# Tuning a nanobody against a Mor transcription activator domain

The target, a Mor transcription activator domain-containing protein from Bacteroidales: MKVFEILNFNREPLKRLQQAGIRIEDVEYIDLYNDYRVMLGGGEKVSYIVATLADRYHVSERKVYTLIKRYGRECSAQVLGESKA

The starting binder, a 119-residue nanobody (VHH): QVQLVESGGGLVQAGGSLRLSCGASGTLSDFKWLGWYRQASGKQRELVASILSGDPIRYADSVKGRFTISRDNAKNTVYLQMNSLKPEDTAVYYCKAIRLRGYELAAYWGQGTQVTVSS

The two are predicted to dock like this:
């Protein structure tokens, strides 16, 4: 499938994500955020979580804090077509 | 659906050893985080040791070098090896597991096992 066809077939949902400030590259660190959620649910201290994920994902601790804040932001249900989640 | 059952607690003399086991009724390999907590009488429950999916392992400062957490996915069991036990290790020990399926996150607790360390 050509890049044009993928973009054309997904035009409307991609535009809705873009309008919500969600970028395609934001999927890169989904695994990092899930590890954060898991460790937080386990009762780990945030400072330890950040140090662990910085090491595991080869990023700075500052970047980990930025990613956690970014992924934790709420998006409007309108952007997602009012799907239940 | 998932039940965690601790075993291996009991009475032991100071300086002795115990190995706690936490058996899961479900598949333990589905769990991304496994940990042991303890609660001494009149105190808050504290995290003693944890494993995040493969690595890393974390220990509370009070147990470093004495306690070892491990998992055996084939037996659906997580262990806490406790060596050089002290009276201040006396507590009810709880195992906890976190499962992630897609975006769904679920936490499970065992009922606890008593460890008593006499001087």
């Amino acid at each position: 499938m050509k890049v044009f066809e993928i973009l054309n077939f997904n035009r409307e949902p991609l535009k809705r994500l873009q309008q919500a400030g969600i970028r395609i590259e934001d999927v890169e660190y989904i695994d990092l955020y899930n590890d954060y959620r898991v460790m937080l649910g386990g009762g780990e201290k945030v400072s330890y979580i950040v140090a662990t994920l910085a090491d595991r994902y080869h990023v700075s601790e500052r970047k980990v804090y930025t990613l956690i804040k970014r992924y934790g932001r709420e998006c409007s249900a309108q952007v997602l077509g009012e799907s239940k989640a | 659906q998932v039940q965690l059952v601790e075993s291996g607690g009991g009475l032991v003399q100071a300086g002795g050893s115990l190995r706690l086991s936490c058996g899961a009724s479900g598949t333990l390999s589905d769990f991304k985080w496994l940990g042991w907590y303890r609660q001494a009488s009149g105190k808050q429950r504290e995290l003693v040791a944890s494993i995040l999916s493969g690595d890393p392992i974390r220990y509370a400062d009070s147990v470093k070098g004495r306690f070892t957490i491990s998992r055996d996915n084939a037996k659906n069991t997580v262990y806490l090896q406790m060596n050089s036990l002290k009276p201040e290790d006396t507590a009810v020990y709880y195992c906890k597991a976190i499962r992630l399926r897609g975006y769904e996150l679920a936490a499970y607790w065992g009922q606890g096992t008593q460890v008593t360390v006499s001087s």

The site ran from a target helix carrying Asn34, Asp35, Arg37, Val38, Met39, Gly41 and Gly42, through a short loop containing Glu44, to a helical stretch bearing Tyr48, Thr52 and Arg56. The nanobody met it with all three binding loops (CDR1 to CDR3) and its framework residue Tyr37. Residues are numbered sequentially along each chain, not by an antibody scheme.

Every structure and outcome here was computed, and none was measured in a lab. Each candidate was made from, and compared with, the baseline, meaning the best design up to that point. All mutations were in the nanobody.

## CDR3 and the Val38 helix

The first candidate was L52I+I98L. Leu52 in CDR2 lay against target Met39 and Arg56, while Ile98 in CDR3 covered target Val38, Gly41 and Gly42. With this pair, predicted binding came out weaker than for the baseline, and the starting design stayed. Ile52 no longer reached target Arg56, and Leu98 lost target Gly42. Leucine and isoleucine differ only in where they branch, so shape probably mattered, though the loss could not be assigned to either position.

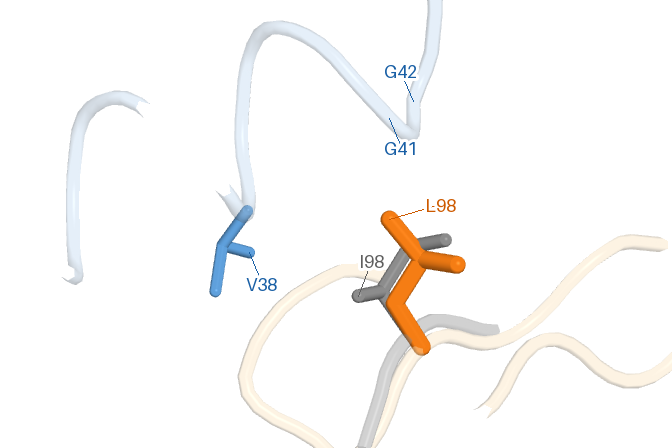
I98L beside target Val38, Gly41 and Gly42, with the old side chain in gray, the new one in orange and target residues in blue. Dashes in these pictures mark polar contacts in a single prediction; the text goes by what most predictions agree on, which may be fewer bonds.

K96Y+I98H changed Lys96, which hydrogen-bonded to the backbone of target Gly41, along with the nearby Ile98. For this variant, computed affinity fell sharply, and the baseline was kept. The binder could not be placed with confidence, leaving no contacts to interpret. Glycines let a partner approach the backbone closely, so rigid rings may have been hard to fit there.

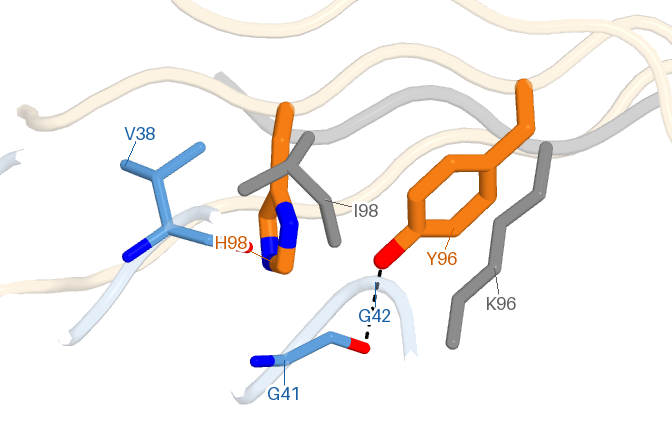
I98H and K96Y near target Val38, Gly41 and Gly42.

Y103K+L105Q replaced Tyr103, whose backbone hydrogen-bonded to target Arg37, and Leu105, which rested on target Arg37 and Val38. The predicted change in binding was a decrease, so neither mutation was retained. Lys103 preserved the backbone bond, while Gln105 traded nonpolar contact for a hydrogen bond to the backbone of target Arg37. That may have been a poor exchange, although placing a positive lysine near an arginine could also have contributed.

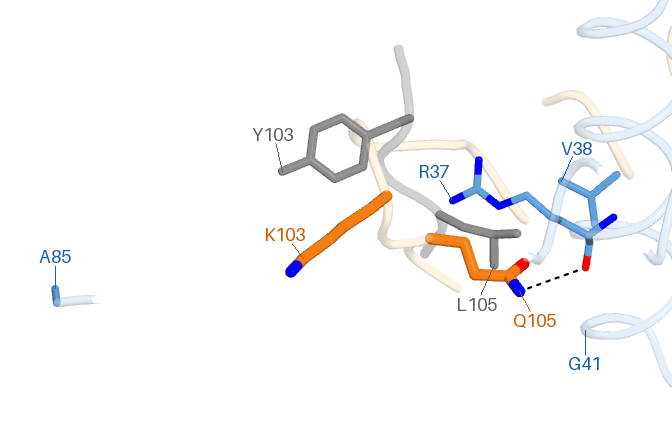
L105Q and Y103K with target Arg37, Val38, Gly41 and Ala85.

## CDR2 and the surface around Met39, Glu44 and Arg56

L52F, on its own, put an aromatic ring in place of the leucine touching target Met39 and Arg56. The complex was predicted to bind more tightly than the baseline, and this candidate became the new baseline. Phe52 kept those partners and also reached target Asp35 and Val38. A broad, flat ring suits a flexible methionine and an arginine side chain, and it probably filled this space more completely.

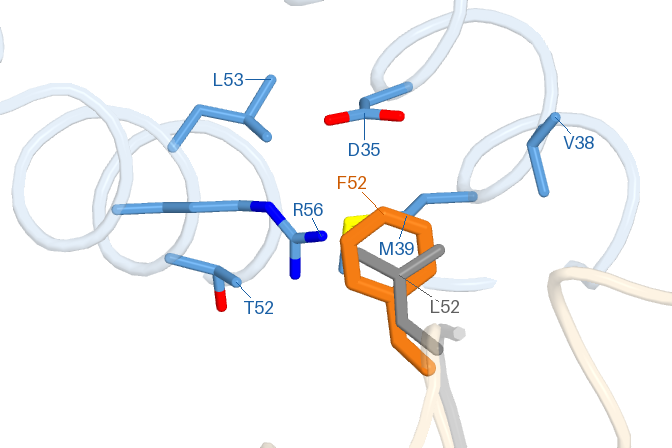
L52F among target Asp35, Val38, Met39, Thr52, Leu53 and Arg56.

F52W enlarged the ring that now spanned target Asp35, Val38, Met39 and Arg56. With tryptophan, modelled binding came out about equal to the baseline, so Phe52 remained. Trp52 picked up target Thr52 and Leu53 but left Val38, and the binder's Lys32 lost its salt bridge to target Asp35. There seemed to be room for a larger ring, with gains and losses roughly cancelling.

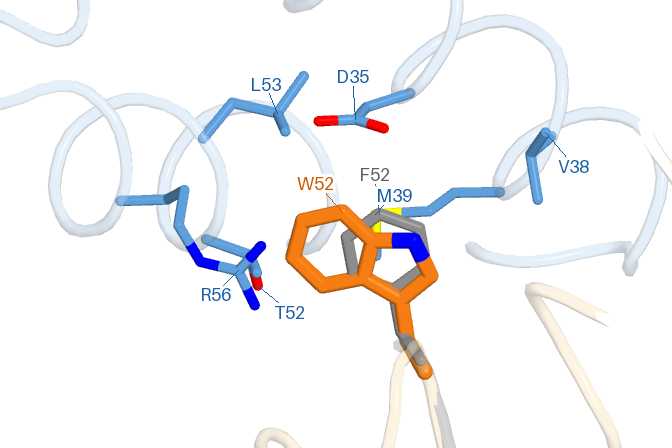
F52W with target Asp35, Val38, Met39, Thr52, Leu53 and Arg56.

S50R+K96N altered two hydrogen-bonding residues: Ser50, bonded to target Glu44, and Lys96, bonded to the backbone of target Gly41. Predicted affinity fell relative to the baseline, and the pair was dropped. Arg50 formed a salt bridge with target Glu44, but Asn96 made no lasting contact. The binder's Trp33 gained target Met39 and Ser53 bonded to target Arg56 through its backbone, yet Trp33 lost its hydrogen bond to target Glu44 and Phe52 left target Arg56. Arginine may have crowded its neighbors, or asparagine may have been too short to replace lysine.

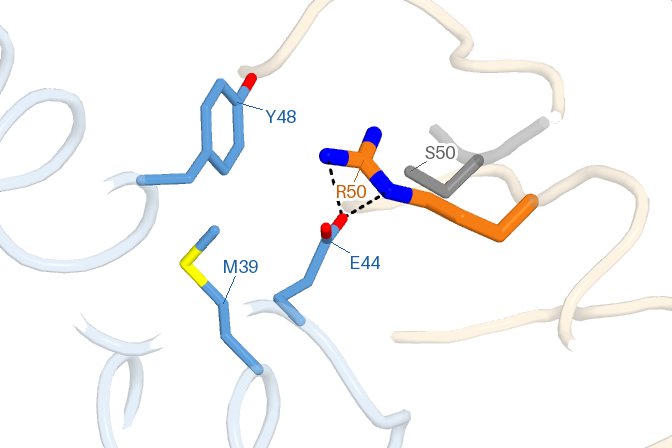
S50R near target Met39, Glu44 and Tyr48.

F52S exchanged the ring lying across target Asp35, Val38, Met39 and Arg56 for a small polar side chain. The computed change in binding was a large decrease, and Phe52 stayed. Ser52 only grazed target Arg56. The binder's Lys32 lost its salt bridge, Trp33 stopped packing against target Glu44, and Arg58 sat near the similarly charged target Lys45. Removing so much nonpolar bulk probably unsettled the surrounding interface.

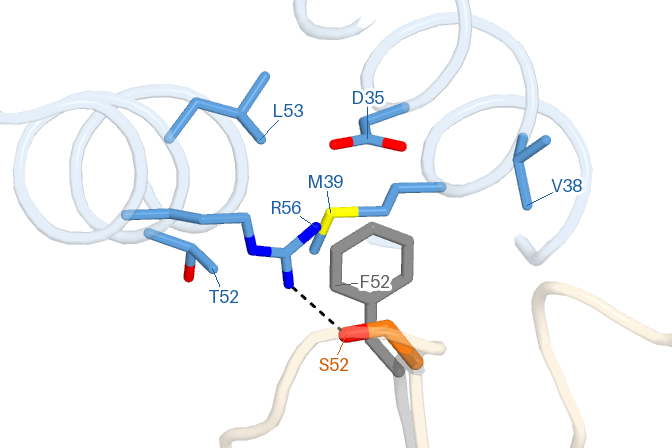
F52S with target Asp35, Val38, Met39, Thr52, Leu53 and Arg56.

S53P+L100Y changed Ser53, hydrogen-bonded to target Arg56, and CDR3's Leu100, which touched target Asn34 and Val38. This complex was expected to bind less tightly than the baseline and was set aside. Pro53 offered a backbone hydrogen bond to target Arg56, while Tyr100 kept only target Val38. The binder's Ile98 lost that valine, and the Lys32 salt bridge disappeared. Either proline's rigidity or tyrosine's added bulk could have shifted the loops.

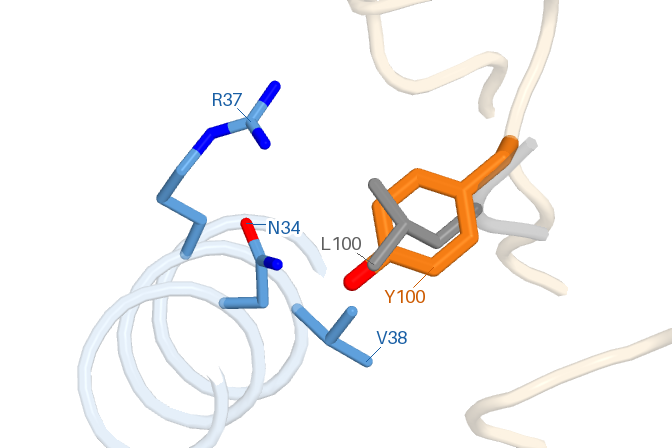
L100Y beside target Asn34, Arg37 and Val38.

S50N lengthened the serine that hydrogen-bonded to target Glu44. With this mutation, predicted binding came out weaker than for the baseline, which kept Ser50. Asn50 hardly met target Glu44, and the binder's Trp33 no longer packed against it. Asparagine can donate hydrogen bonds too, so the likely problem was geometry: a small hydroxyl fitted where a larger amide did not.

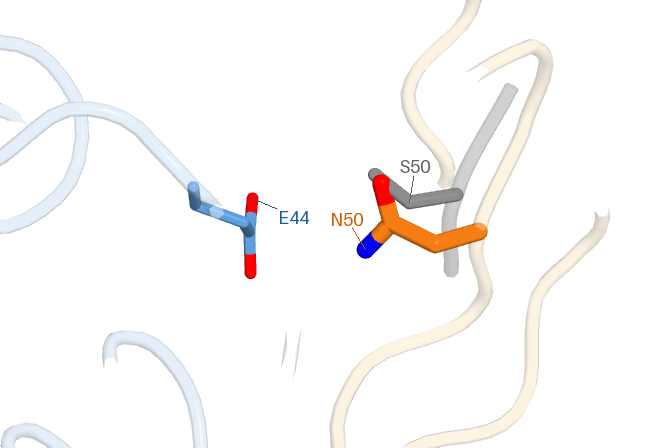
S50N next to target Glu44.

F52V put a short, branched side chain in place of the ring contacting target Asp35, Val38, Met39 and Arg56. Modelled affinity fell, and the baseline was unchanged. Val52 reached only target Met39, and the binder's Lys32 again lost its salt bridge. The drop was smaller than with serine, suggesting that nonpolar character helped but that reach was also needed.

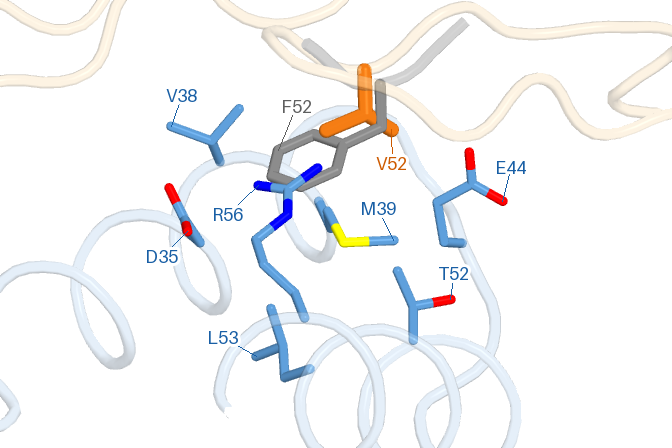
F52V with target Asp35, Val38, Met39, Glu44, Thr52, Leu53 and Arg56.

S53D+I98Y replaced the serine bonded to target Arg56 and the isoleucine over target Val38, Gly41 and Gly42. The predicted change in binding was a steep decrease, and both mutations were discarded. No reliable binding orientation emerged. As with K96Y+I98H, position 98 carried a ring, hinting at limited room, but a second mutation clouded the interpretation each time.

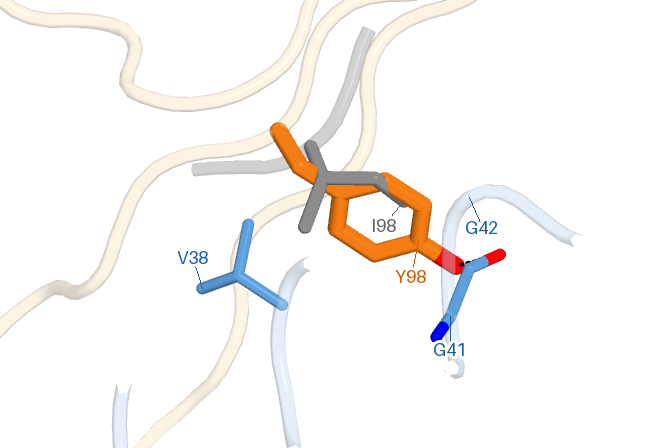
I98Y near target Val38, Gly41 and Gly42.

P56D introduced a negative charge at the binder's Pro56, which leaned on target Thr52. The complex was predicted to bind about as tightly as the baseline, so proline stayed. Asp56 kept that contact and formed a salt bridge with target Arg56, as did the binder's neighboring Asp55. Charged groups give up favorable interactions with water when they pair, which may explain why no clear gain followed.

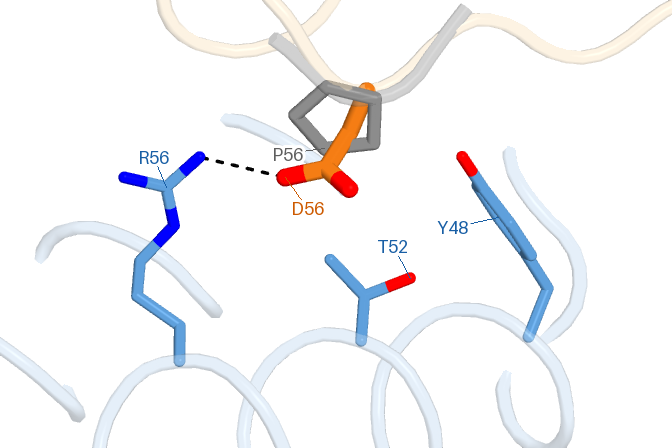
P56D with target Tyr48, Thr52 and Arg56.

F52L+P56I restored leucine in place of the ring on target Asp35, Val38, Met39 and Arg56, and replaced the proline on target Thr52. With both mutations, computed binding came out about equal to the baseline, and neither was adopted. Leu52 touched only target Met39, but Ile56 reached target Thr52 and Arg56, and the binder's Trp33 gained target Met39. Since leucine alone had ranked below phenylalanine, Ile56 plausibly made up the difference.

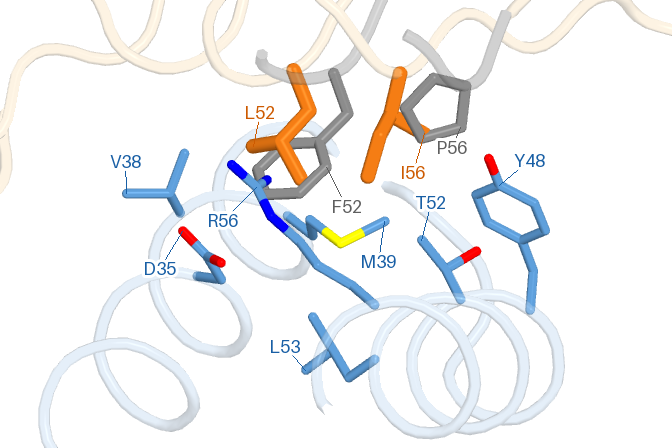
F52L and P56I with target Asp35, Val38, Met39, Tyr48, Thr52, Leu53 and Arg56.

## CDR3 from Asn34 to Gly42

L100F+Y103F changed Leu100, against target Asn34 and Val38, and Tyr103, whose backbone bonded to target Arg37. Predicted affinity stayed level, and the baseline stood. Both phenylalanines kept their predecessors' contacts, although the binder's Trp33 stopped packing against target Glu44. A backbone bond does not need tyrosine's hydroxyl, and position 100 apparently had room for a ring.

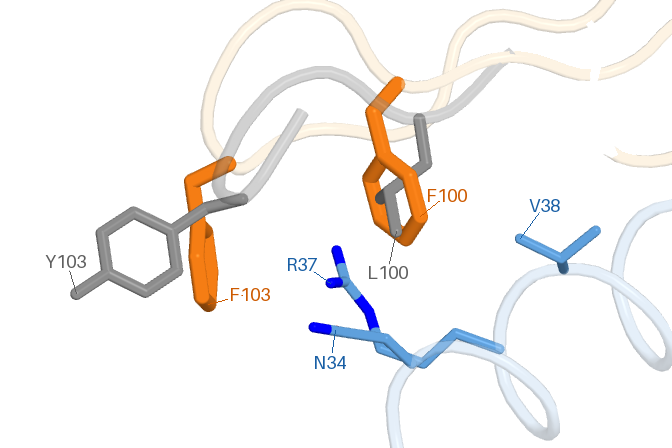
L100F and Y103F beside target Asn34, Arg37 and Val38.

P56T+I98V replaced the proline on target Thr52 and shortened the isoleucine over target Val38, Gly41 and Gly42. The computed change in binding was an increase, and both mutations entered the baseline. Thr56 only brushed target Tyr48, Thr52 and Arg56, and Val98 touched just target Val38, which the binder's Leu100 no longer reached. The binder's Asp55 gained a salt bridge to target Arg56, but it had also done so with P56D, to no clear benefit. The contacts did not explain the gain, and neither mutation was tested alone.

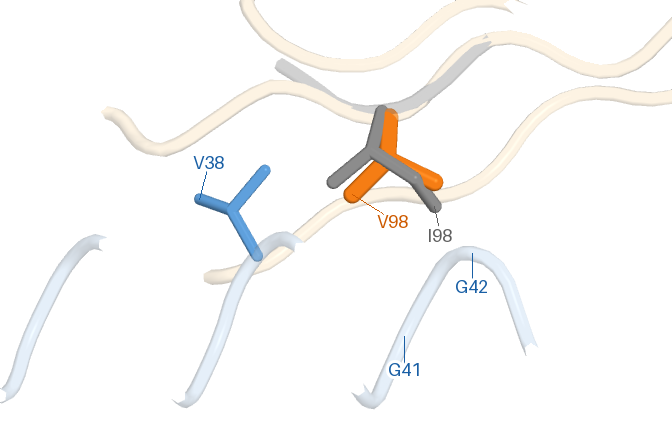
I98V with target Val38, Gly41 and Gly42.

L100I moved the branch point of a leucine that now touched only target Asn34. The complex was expected to bind about as tightly as the baseline, so Leu100 remained. Ile100 reached target Arg37 and Val38 as well as Asn34. The wider contact brought no clear advantage, suggesting that the exact nonpolar shape mattered little here.

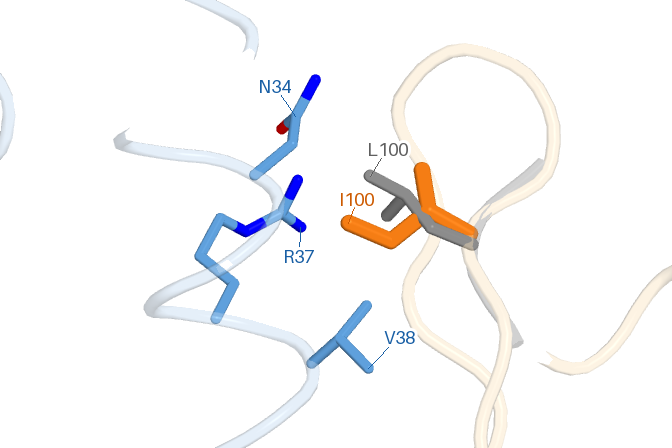
L100I beside target Asn34, Arg37 and Val38.

G102N+A107E changed Gly102 and Ala107, neither of which touched the target consistently. With this pair, predicted binding came out about equal to the baseline, and it was not carried forward. Asn102 also made no stable contact, while Glu107 lay against target Gly41 without forming a salt bridge. Both positions were probably peripheral.

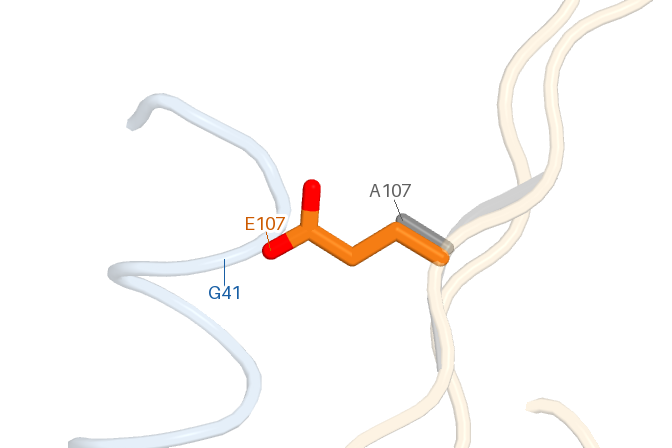
A107E next to target Gly41.

L105V+A107E shortened the leucine on target Arg37 and Val38 and again put glutamate at the non-contacting Ala107. Modelled affinity stayed level, leaving the baseline in place. Val105 kept only target Arg37, and Glu107 again met target Gly41. Meanwhile, the binder's Val98 reached target Gly41 and Leu100 regained target Val38, so neighbors may have compensated for the smaller side chain.

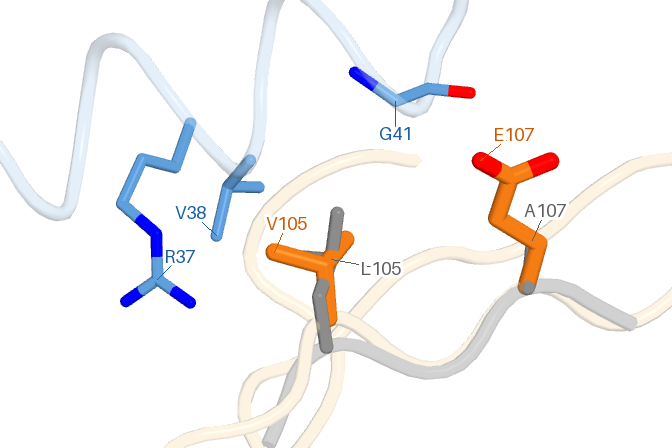
L105V and A107E with target Arg37, Val38 and Gly41.

## What this target wants from a binder

The best design overall carried L52F+P56T+I98V. It was predicted to bind far more strongly than the starting nanobody, with moderate confidence in the modelled interface.

Its sequence: QVQLVESGGGLVQAGGSLRLSCGASGTLSDFKWLGWYRQASGKQRELVASIFSGDTIRYADSVKGRFTISRDNAKNTVYLQMNSLKPEDTAVYYCKAVRLRGYELAAYWGQGTQVTVSS

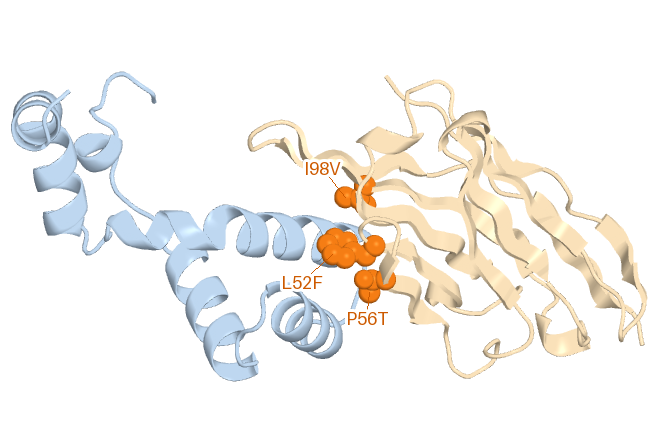
The final complex, with the target in pale blue, the binder in pale orange and side chains that differ from the start as orange spheres.

The clearest preference in the predictions was for an aromatic side chain at binder position 52, against target Asp35, Met39 and Arg56. Phenylalanine and tryptophan did about equally well, while leucine, valine and especially serine did worse as the only difference.

Along the target's Val38 helix, the predictions favored nonpolar CDR3 side chains: a compact one at 98, leucine or isoleucine at 100, and leucine at 105. Phe100 and Val105 were tolerated in paired changes. Val98 was favored in combination with Thr56, at a CDR2 position that accepted varied chemistry.

The polar contacts also appeared worth preserving, with the most direct evidence for the small Ser50 at target Glu44. In the final model, the binder's Trp33 and Arg58 engaged that glutamate too, while Lys32 paired with target Asp35, and Ser53 and Asp55 with target Arg56. The binder's Tyr37 and Lys96 bonded to the backbone of target Gly42 and Gly41, respectively, and the backbone of Tyr103 to target Arg37.

The predictions argued against small residues at 52 and larger ones at 50. On the less certain evidence of paired mutations, they also discouraged rings at 98, replacing Lys96 or Ser53, and a polar residue at 105. Extra salt bridges or contacts did not by themselves ensure stronger predicted binding.